# Designing a nanobody against ArsC

The target is the protein ArsC from Cyanophyceae.

Target sequence: MKKVMFACRKNSCRSQIAEGFAKTLGVGKIAVTSSGLEAAKVHPGAIEVMGEIGIDITDQTSKSIRDFNPEDYDAVISLCGCGVNLPEGWVLQEIFEDWLIDDPDGQPMETFRRVRDEIKAKVIRLIEQLSR

Starting nanobody, numbered sequentially along the chain: QVKLEESGGGLVQAGGSLRLSCAASGRDLSIFAFGWFRQTPGKERELVAAISGETGETHYADSVKGRFTISRDNAKSTVYLQMNSLKPEDTAVYYCAAKDSLDRRVYWGPGTQVTVSS

In silico complex, binder last:
């Protein structure tokens, strides 16, 4: 079973949404978590837009990527264009991608919903790729 | 047990080019990814370029985009860094790194000095 790290700068929104989708849609197919270059808090907007579609992420936490061992993982996905700033071992993965998803912080909820749906589509494709 | 050896470093004038090579050796090599990193005295080691997977998606630090190219020759278990339009700020020790697919460990070479004079 492939292990996936989703990352963004603060692990507050985009990477939390990705974790929520991957845990829900990837059950029995992939192992996932999320982290950031620095830890912060899970964004209320992320919780809200995932709740709108029946996915509860209130138990997810914002975590520092420095607390994880890159040798335990097969893939790292940056959602923020910050992939090249990850600690050294993270860029040396079987899969290293940067999805460059818009940051919805400070934007209307309509933007959070668009970002959520974009992440869902990419997570579905990733699960299919890693399950082959 | 993967062993990495860099070559191709040296002294070059600003605007010049160098090509670094890094050969991986060991039994039953199956390398996921290679990377080039660099370090100047008093600073943290930073990513320069990475090439991941068998089909080779590449990533570059912003400071080197358009000037440096990473490539690999899987038959030789070798990764290259073509460095063009070199600048004095590119002066550093350049390290090769690789992740082995069998044990998932990251291995590092001893480094090679690149010095760019103005």
């Amino acid at each position: 079973m492939k292990k996936v790290m989703f990352a963004c700068r603060k692990n507050s929104c985009r990477s939390q949404i990705a974790e929520g989708f991957a845990k829900t849609l990837g059950v029995g197919k992939i192992a996932v978590t999320s982290s950031g270059l620095e830890a912060a808090k899970v964004h209320p907007g992320a919780i809200e837009v995932m709740g709108e579609i029946g996915i509860d992420i209130t138990d997810q936490t914002s975590k520092s990527i420095r607390d994880f061992n890159p040798e335990d993982y097969d893939a790292v996905i940056s959602l923020c264009g910050c992939g090249v700033n990850l600690p050294e071992g993270w860029v040396l993965q079987e899969i290293f991608e940067d999805w460059l998803i818009d940051d919805p912080d400070g934007q209307p909820m309509e933007t959070f919903r668009r970002v959520r749906d974009e992440i869902k589509a990419k997570v579905i494709r990733l699960i299919e790729q890693l399950s082959r | 047990q993967v062993k990495l050896e860099e070559s191709g470093g040296g002294l070059v004038q600003a605007g010049g080019s160098l090509r670094l090579s890094c050969a991986a050796s060991g039994r039953d090599l199956s390398i996921f990814a290679f990377g080039w990193f660099r370090q100047t005295p008093g600073k943290e080691r930073e990513l320069v370029a990475a090439i991941s997977g068998e089909t080779g998606e590449t990533h570059y630090a912003d400071s080197v985009k358009g000037r440096f190219t990473i490539s690999r020759d899987n038959a030789k278990s070798t990764v290259y860094l073509q460095m063009n339009s070199l600048k004095p700020e590119d002066t550093a020790v350049y390290y090769c790194a690789a992740k082995d697919s069998l044990d998932r460990r990251v291995y590092w070479g001893p480094g090679t000095q690149v010095t760019v004079s103005s």

All structures and outcomes here are computed predictions, and none has been tested by experiment.

## CDR1 and its neighbours

Q: What does the swap A33V do in the binder's CDR1 loop?

A: It is expected to help, and this variant becomes the working design. Alanine rests against target L92, while the slightly larger valine also reaches target E94, probably filling the space better. The binder shifts, and its S52 gains a hydrogen bond to that glutamate.

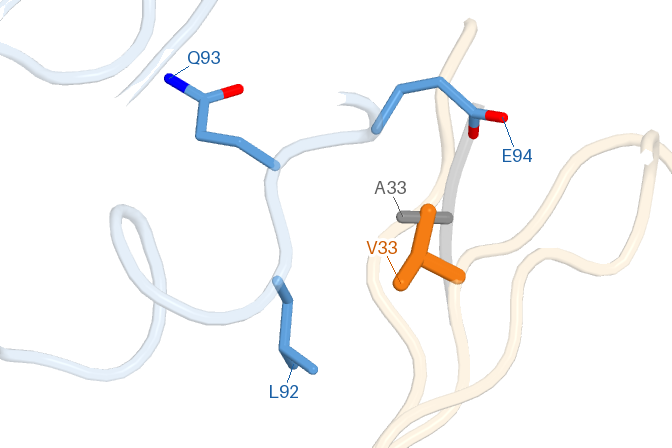
A33V beside target L92, Q93 and E94, with the old side chain gray, the new one orange and target residues blue. The close-ups each come from a single predicted structure, whose polar contacts are dashed; a bond that most other predictions lack is treated as absent in the text.

Q: How about V33F and F34L in CDR1, together with H59M in CDR2?

A: The predicted loss is large, so the working design stays. Beforehand, V33 meets target L92 and E94, F34 grazes target L92, and H59 lies against target F96. Afterwards, the binder cannot be placed reliably. Crowding at position 33 is plausible, but the swaps are not separated here.

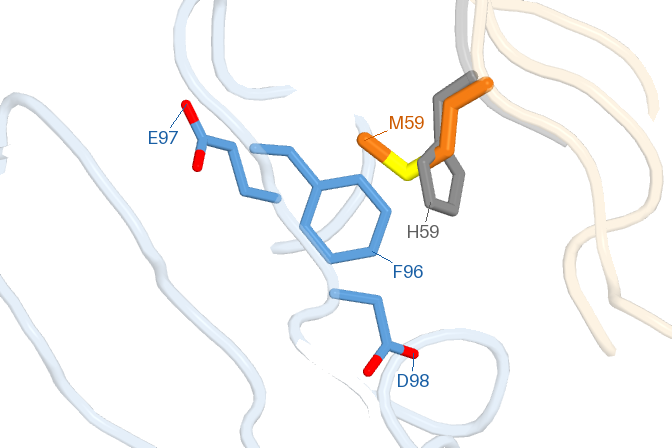
H59M, overlaid on the earlier pose, near target F96, E97 and D98.

Q: What happens with V33M alone?

A: This is expected to hurt badly, and valine stays. No dependable binding arrangement remains. Methionine is hydrophobic like valine but longer, which suggests that room beside target L92 and E94 is limited.

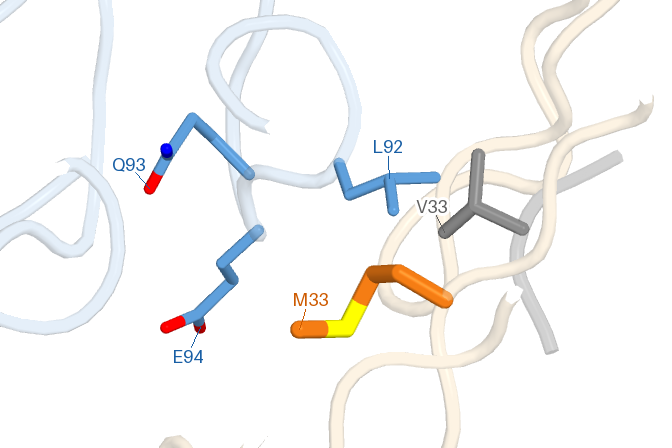
V33M beside target L92, Q93 and E94.

## The binder's loops and the target's acidic surface

Q: What comes of pairing S52K in CDR2 with R104K in CDR3?

A: The prediction is essentially unchanged, and the pair is not kept. Position 52 trades a hydrogen bond to target E94 for bonds to the backbone of target V91 and Q93, plus contact with target F96. Position 104 gives up its bond to the target E71 backbone, but bonds to the target Y73 backbone and forms a salt bridge with target D74. As the binder shifts, its L47 loses a backbone bond to target V84, so gains and losses may cancel.

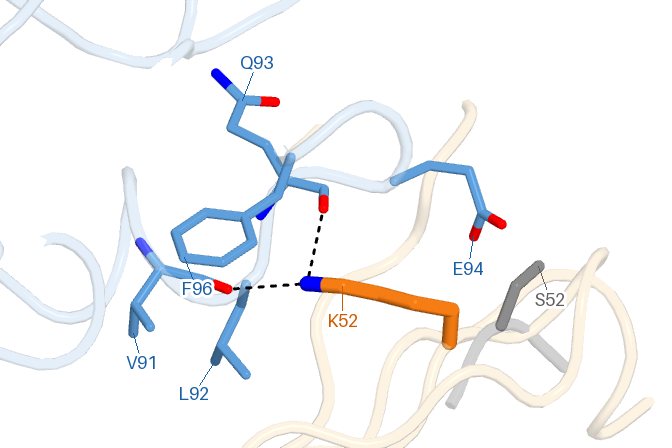
S52K among target V91, L92, Q93, E94 and F96.

Q: And R104K by itself?

A: It brings a predicted gain and joins the working design. Lysine still leans on target E71 but lacks arginine's hydrogen bond to that residue's backbone. The contacts do not explain the improvement.

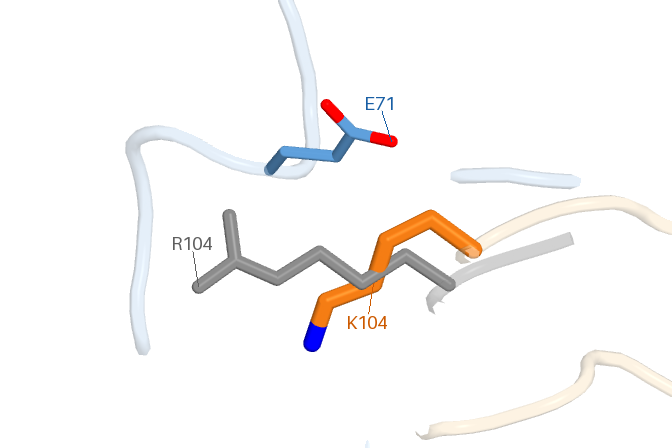
R104K next to target E71.

Q: What if V33S in CDR1 accompanies K99R and R105K in CDR3?

A: Together they are expected to help, and all are carried forward. S33 keeps contact with target L92 and adds a hydrogen bond to the target Q93 backbone. Where K99 bonds to target G89 and Q93, R99 bonds to the backbone of target P70 and Y73 while lying along L92 and Q93. K105 forms a salt bridge with target E71, whereas R105 has no lasting partner. These polar contacts plausibly suit an acidic surface with exposed backbone, but the binder also moves, and no swap earns individual credit.

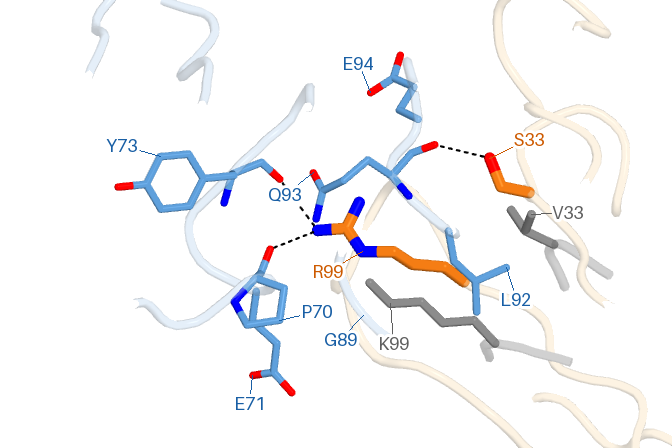
K99R and V33S with target P70, E71, Y73, G89, L92, Q93 and E94.

Q: How does F34L in CDR1 fare with H59Y in CDR2?

A: The result is a predicted loss, and neither is kept. Position 34 only brushes target L92 either way. Y59 still touches target F96, but loses histidine's hydrogen bond to its backbone and the contact with target E97. That bond may matter, though F34L could also contribute.

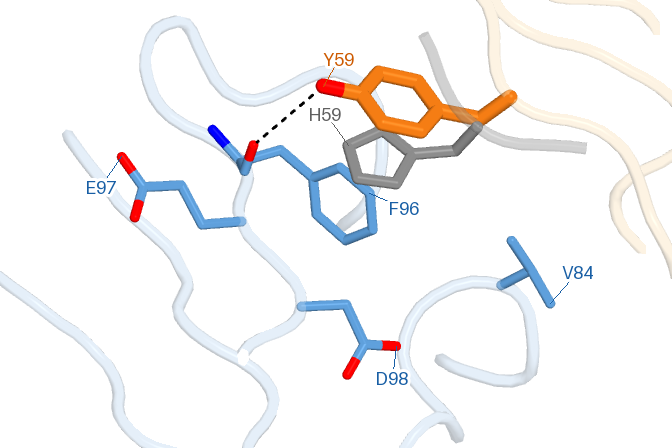
H59Y near target V84, F96, E97 and D98.

Q: What about S52R in CDR2 with K104R and V106T in CDR3?

A: The prediction comes out about even, leaving the working design as it is. Position 52 moves its hydrogen bonding from the backbone of target E94 to that of V91 and Q93. R104 retains the salt bridge with target D74 and adds a bond to the target D72 backbone. T106 exchanges contact with target L92 for a backbone bond to target E71. Binder S33 loses its hold on target L92 and Q93, perhaps offsetting the additions.

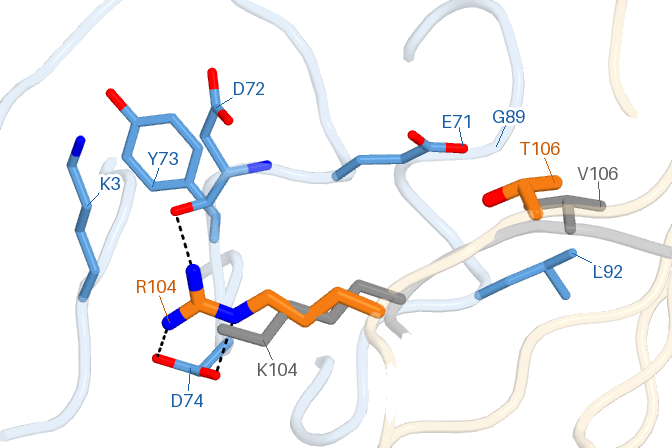
K104R and V106T with target K3, E71, D72, Y73, D74, G89 and L92.

## Around target L92

Q: What does G35D do in CDR1?

A: It is expected to hurt severely, so glycine remains. G35 scarcely meets target L92, and with aspartate the binder has no credible placement. A charged side chain may fit poorly so near this leucine, or any added bulk may be unwelcome.

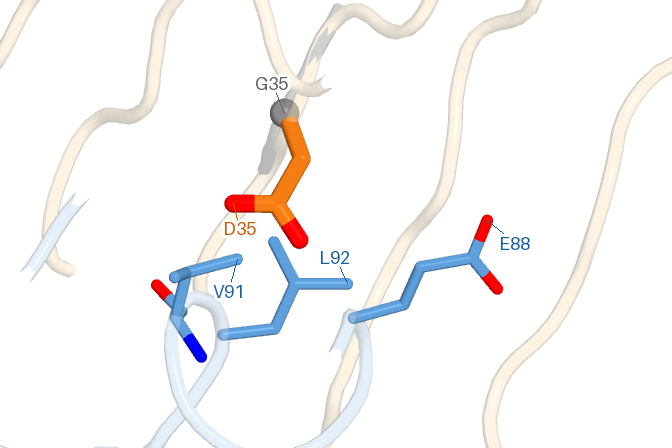
G35D, overlaid on the earlier pose, near target E88, V91 and L92.

Q: What follows from S33D in CDR1 with S101A and K105Y in CDR3?

A: A large predicted loss rules this variant out. In the working design, S33 engages target L92 and Q93, S101 skims target E94, and K105 pairs with target E71. The variant's contacts are too uncertain to read. Adding a negative charge while removing a positive one probably suits this acidic surface poorly.

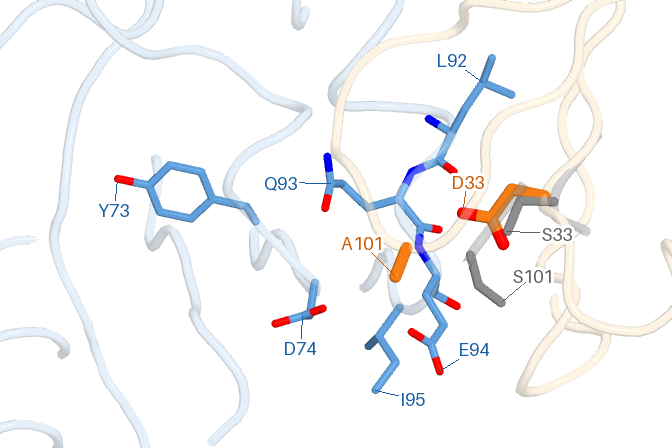
S33D and S101A, overlaid on the earlier pose, with target Y73, D74, L92, Q93, E94 and I95.

Q: How do F34W and G35L in CDR1 combine with E57N in CDR2?

A: They are expected to hurt greatly and are dropped. F34 and G35 lightly touch target L92, while E57 sits near the like charge of target E97. Removing that repulsion looks useful, yet no convincing complex emerges. Extra bulk at 34 or 35 may outweigh any benefit.

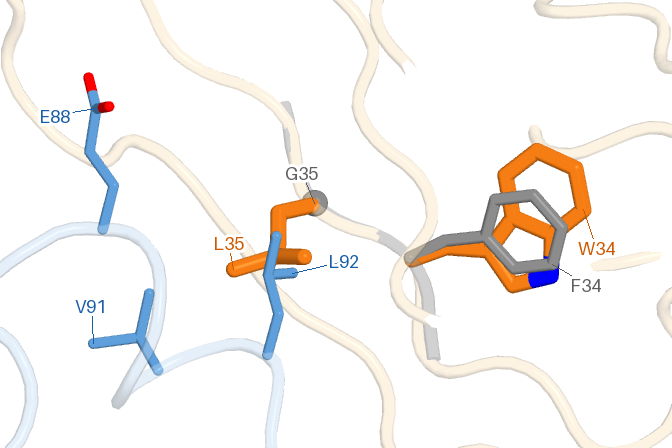
G35L and F34W, overlaid on the earlier pose, near target E88, V91 and L92.

Q: What is the effect of F32V in CDR1 with V106S in CDR3?

A: This pair gives a predicted gain and enters the working design. F32 has no consistent partner, whereas V32 settles against target E94. V106 presses on target L92, while S106 only brushes it and target G89. Binder S33 also redirects its hydrogen bond from the backbone of target Q93 to that of L92. Smaller side chains may let the loops seat better, though neither swap is tested alone.

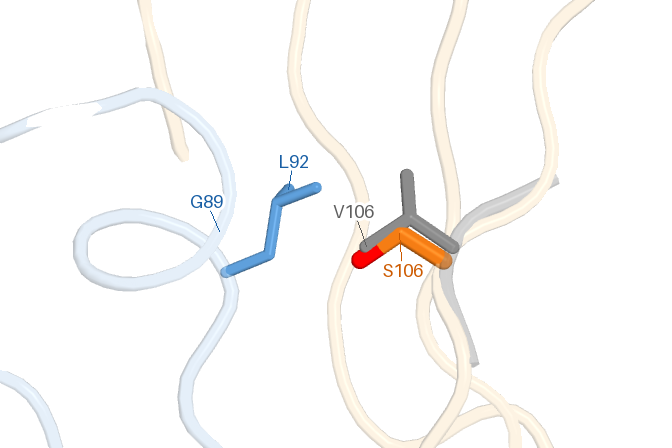
V106S beside target G89 and L92.

Q: Where does R99P in CDR3 lead?

A: It leads to a steep predicted loss, and arginine stays. The binder's position becomes uncertain. Proline cannot donate arginine's hydrogen bonds to the backbone of target P70 and Y73, and it may also distort the loop.

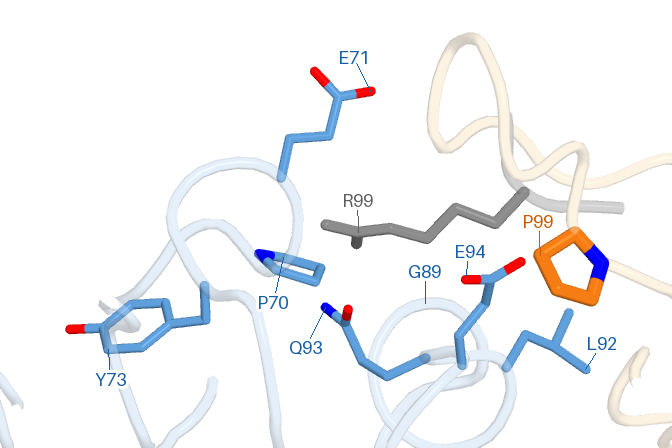
R99P with target P70, E71, Y73, G89, L92, Q93 and E94.

Q: How does the design respond to G35F in CDR1?

A: The swap is expected to hurt heavily and is discarded. Glycine's faint contact with target L92 gives way to a complex too uncertain to interpret. Since aspartate and phenylalanine each fare badly here, limited space is a likelier cause than charge alone.

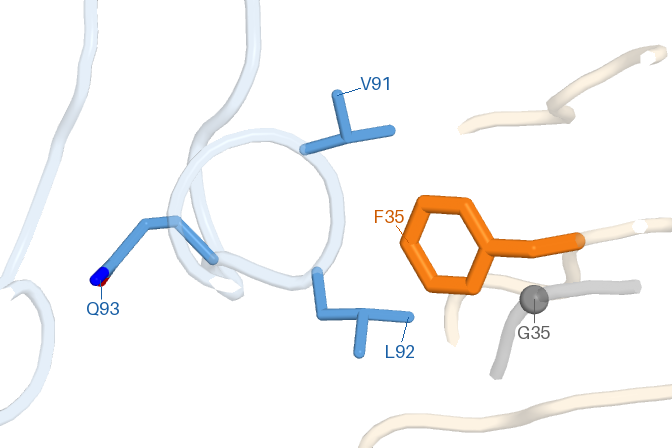
G35F near target V91, L92 and Q93.

Q: What does S33Y do in CDR1?

A: The predicted loss is large, so serine is retained. S33 nestles against target L92 and bonds to its backbone, while tyrosine leaves no trustworthy fit. Both carry a hydroxyl, so the ring's size is the likely problem, consistent with V33M.

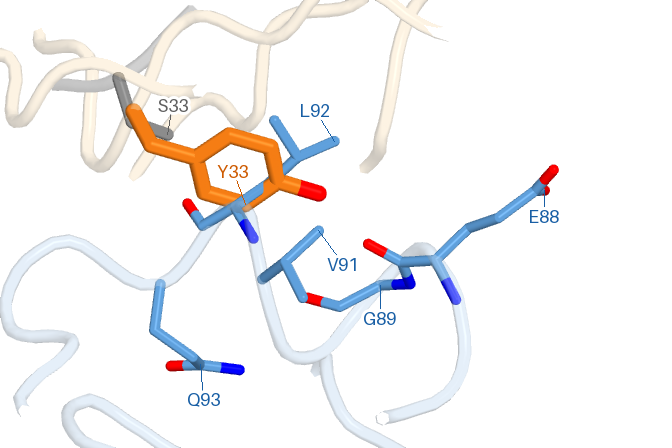
S33Y, overlaid on the earlier pose, with target E88, G89, V91, L92 and Q93.

## The whole interface

The best design carries F32V, A33S, K99R, R104K, R105K and V106S. It represents a large predicted gain over the start, and its interface is modelled with confidence.

Final sequence: QVKLEESGGGLVQAGGSLRLSCAASGRDLSIVSFGWFRQTPGKERELVAAISGETGETHYADSVKGRFTISRDNAKSTVYLQMNSLKPEDTAVYYCAARDSLDKKSYWGPGTQVTVSS

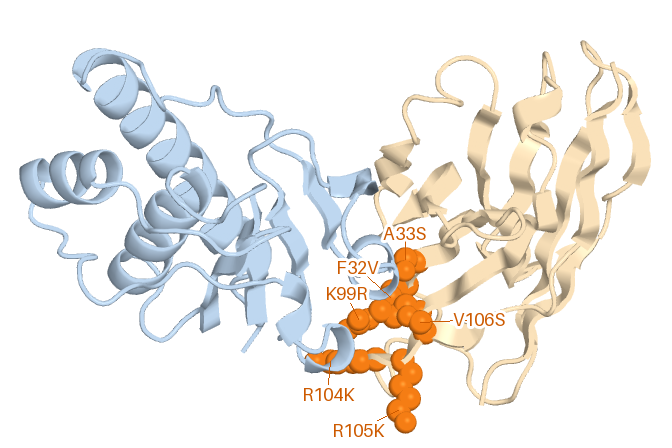
The final complex, with the target pale blue, the binder pale orange and side chains that differ from the start as orange spheres.

The predictions favor a binder that covers the target's hydrophobic V84, V91 and L92, here using framework F37 and L47. Nearby, they favor compact CDR1 residues: valine at 32, serine or valine at 33, and glycine at 35.

Around that patch, they favor hydrogen bonds to the target's backbone, from binder R99 to target P70 and Y73, and from binder H59 to target F96. Positive side chains complement the acidic rim, with binder R45 at target E88, K104 at target D74 and K105 beside target E71, although variants adding positive charge at 52 show no net gain.

The changes to avoid, by these predictions, are long or bulky side chains at 33, added bulk at 35, proline at 99 and, more tentatively, new negative charge facing the target.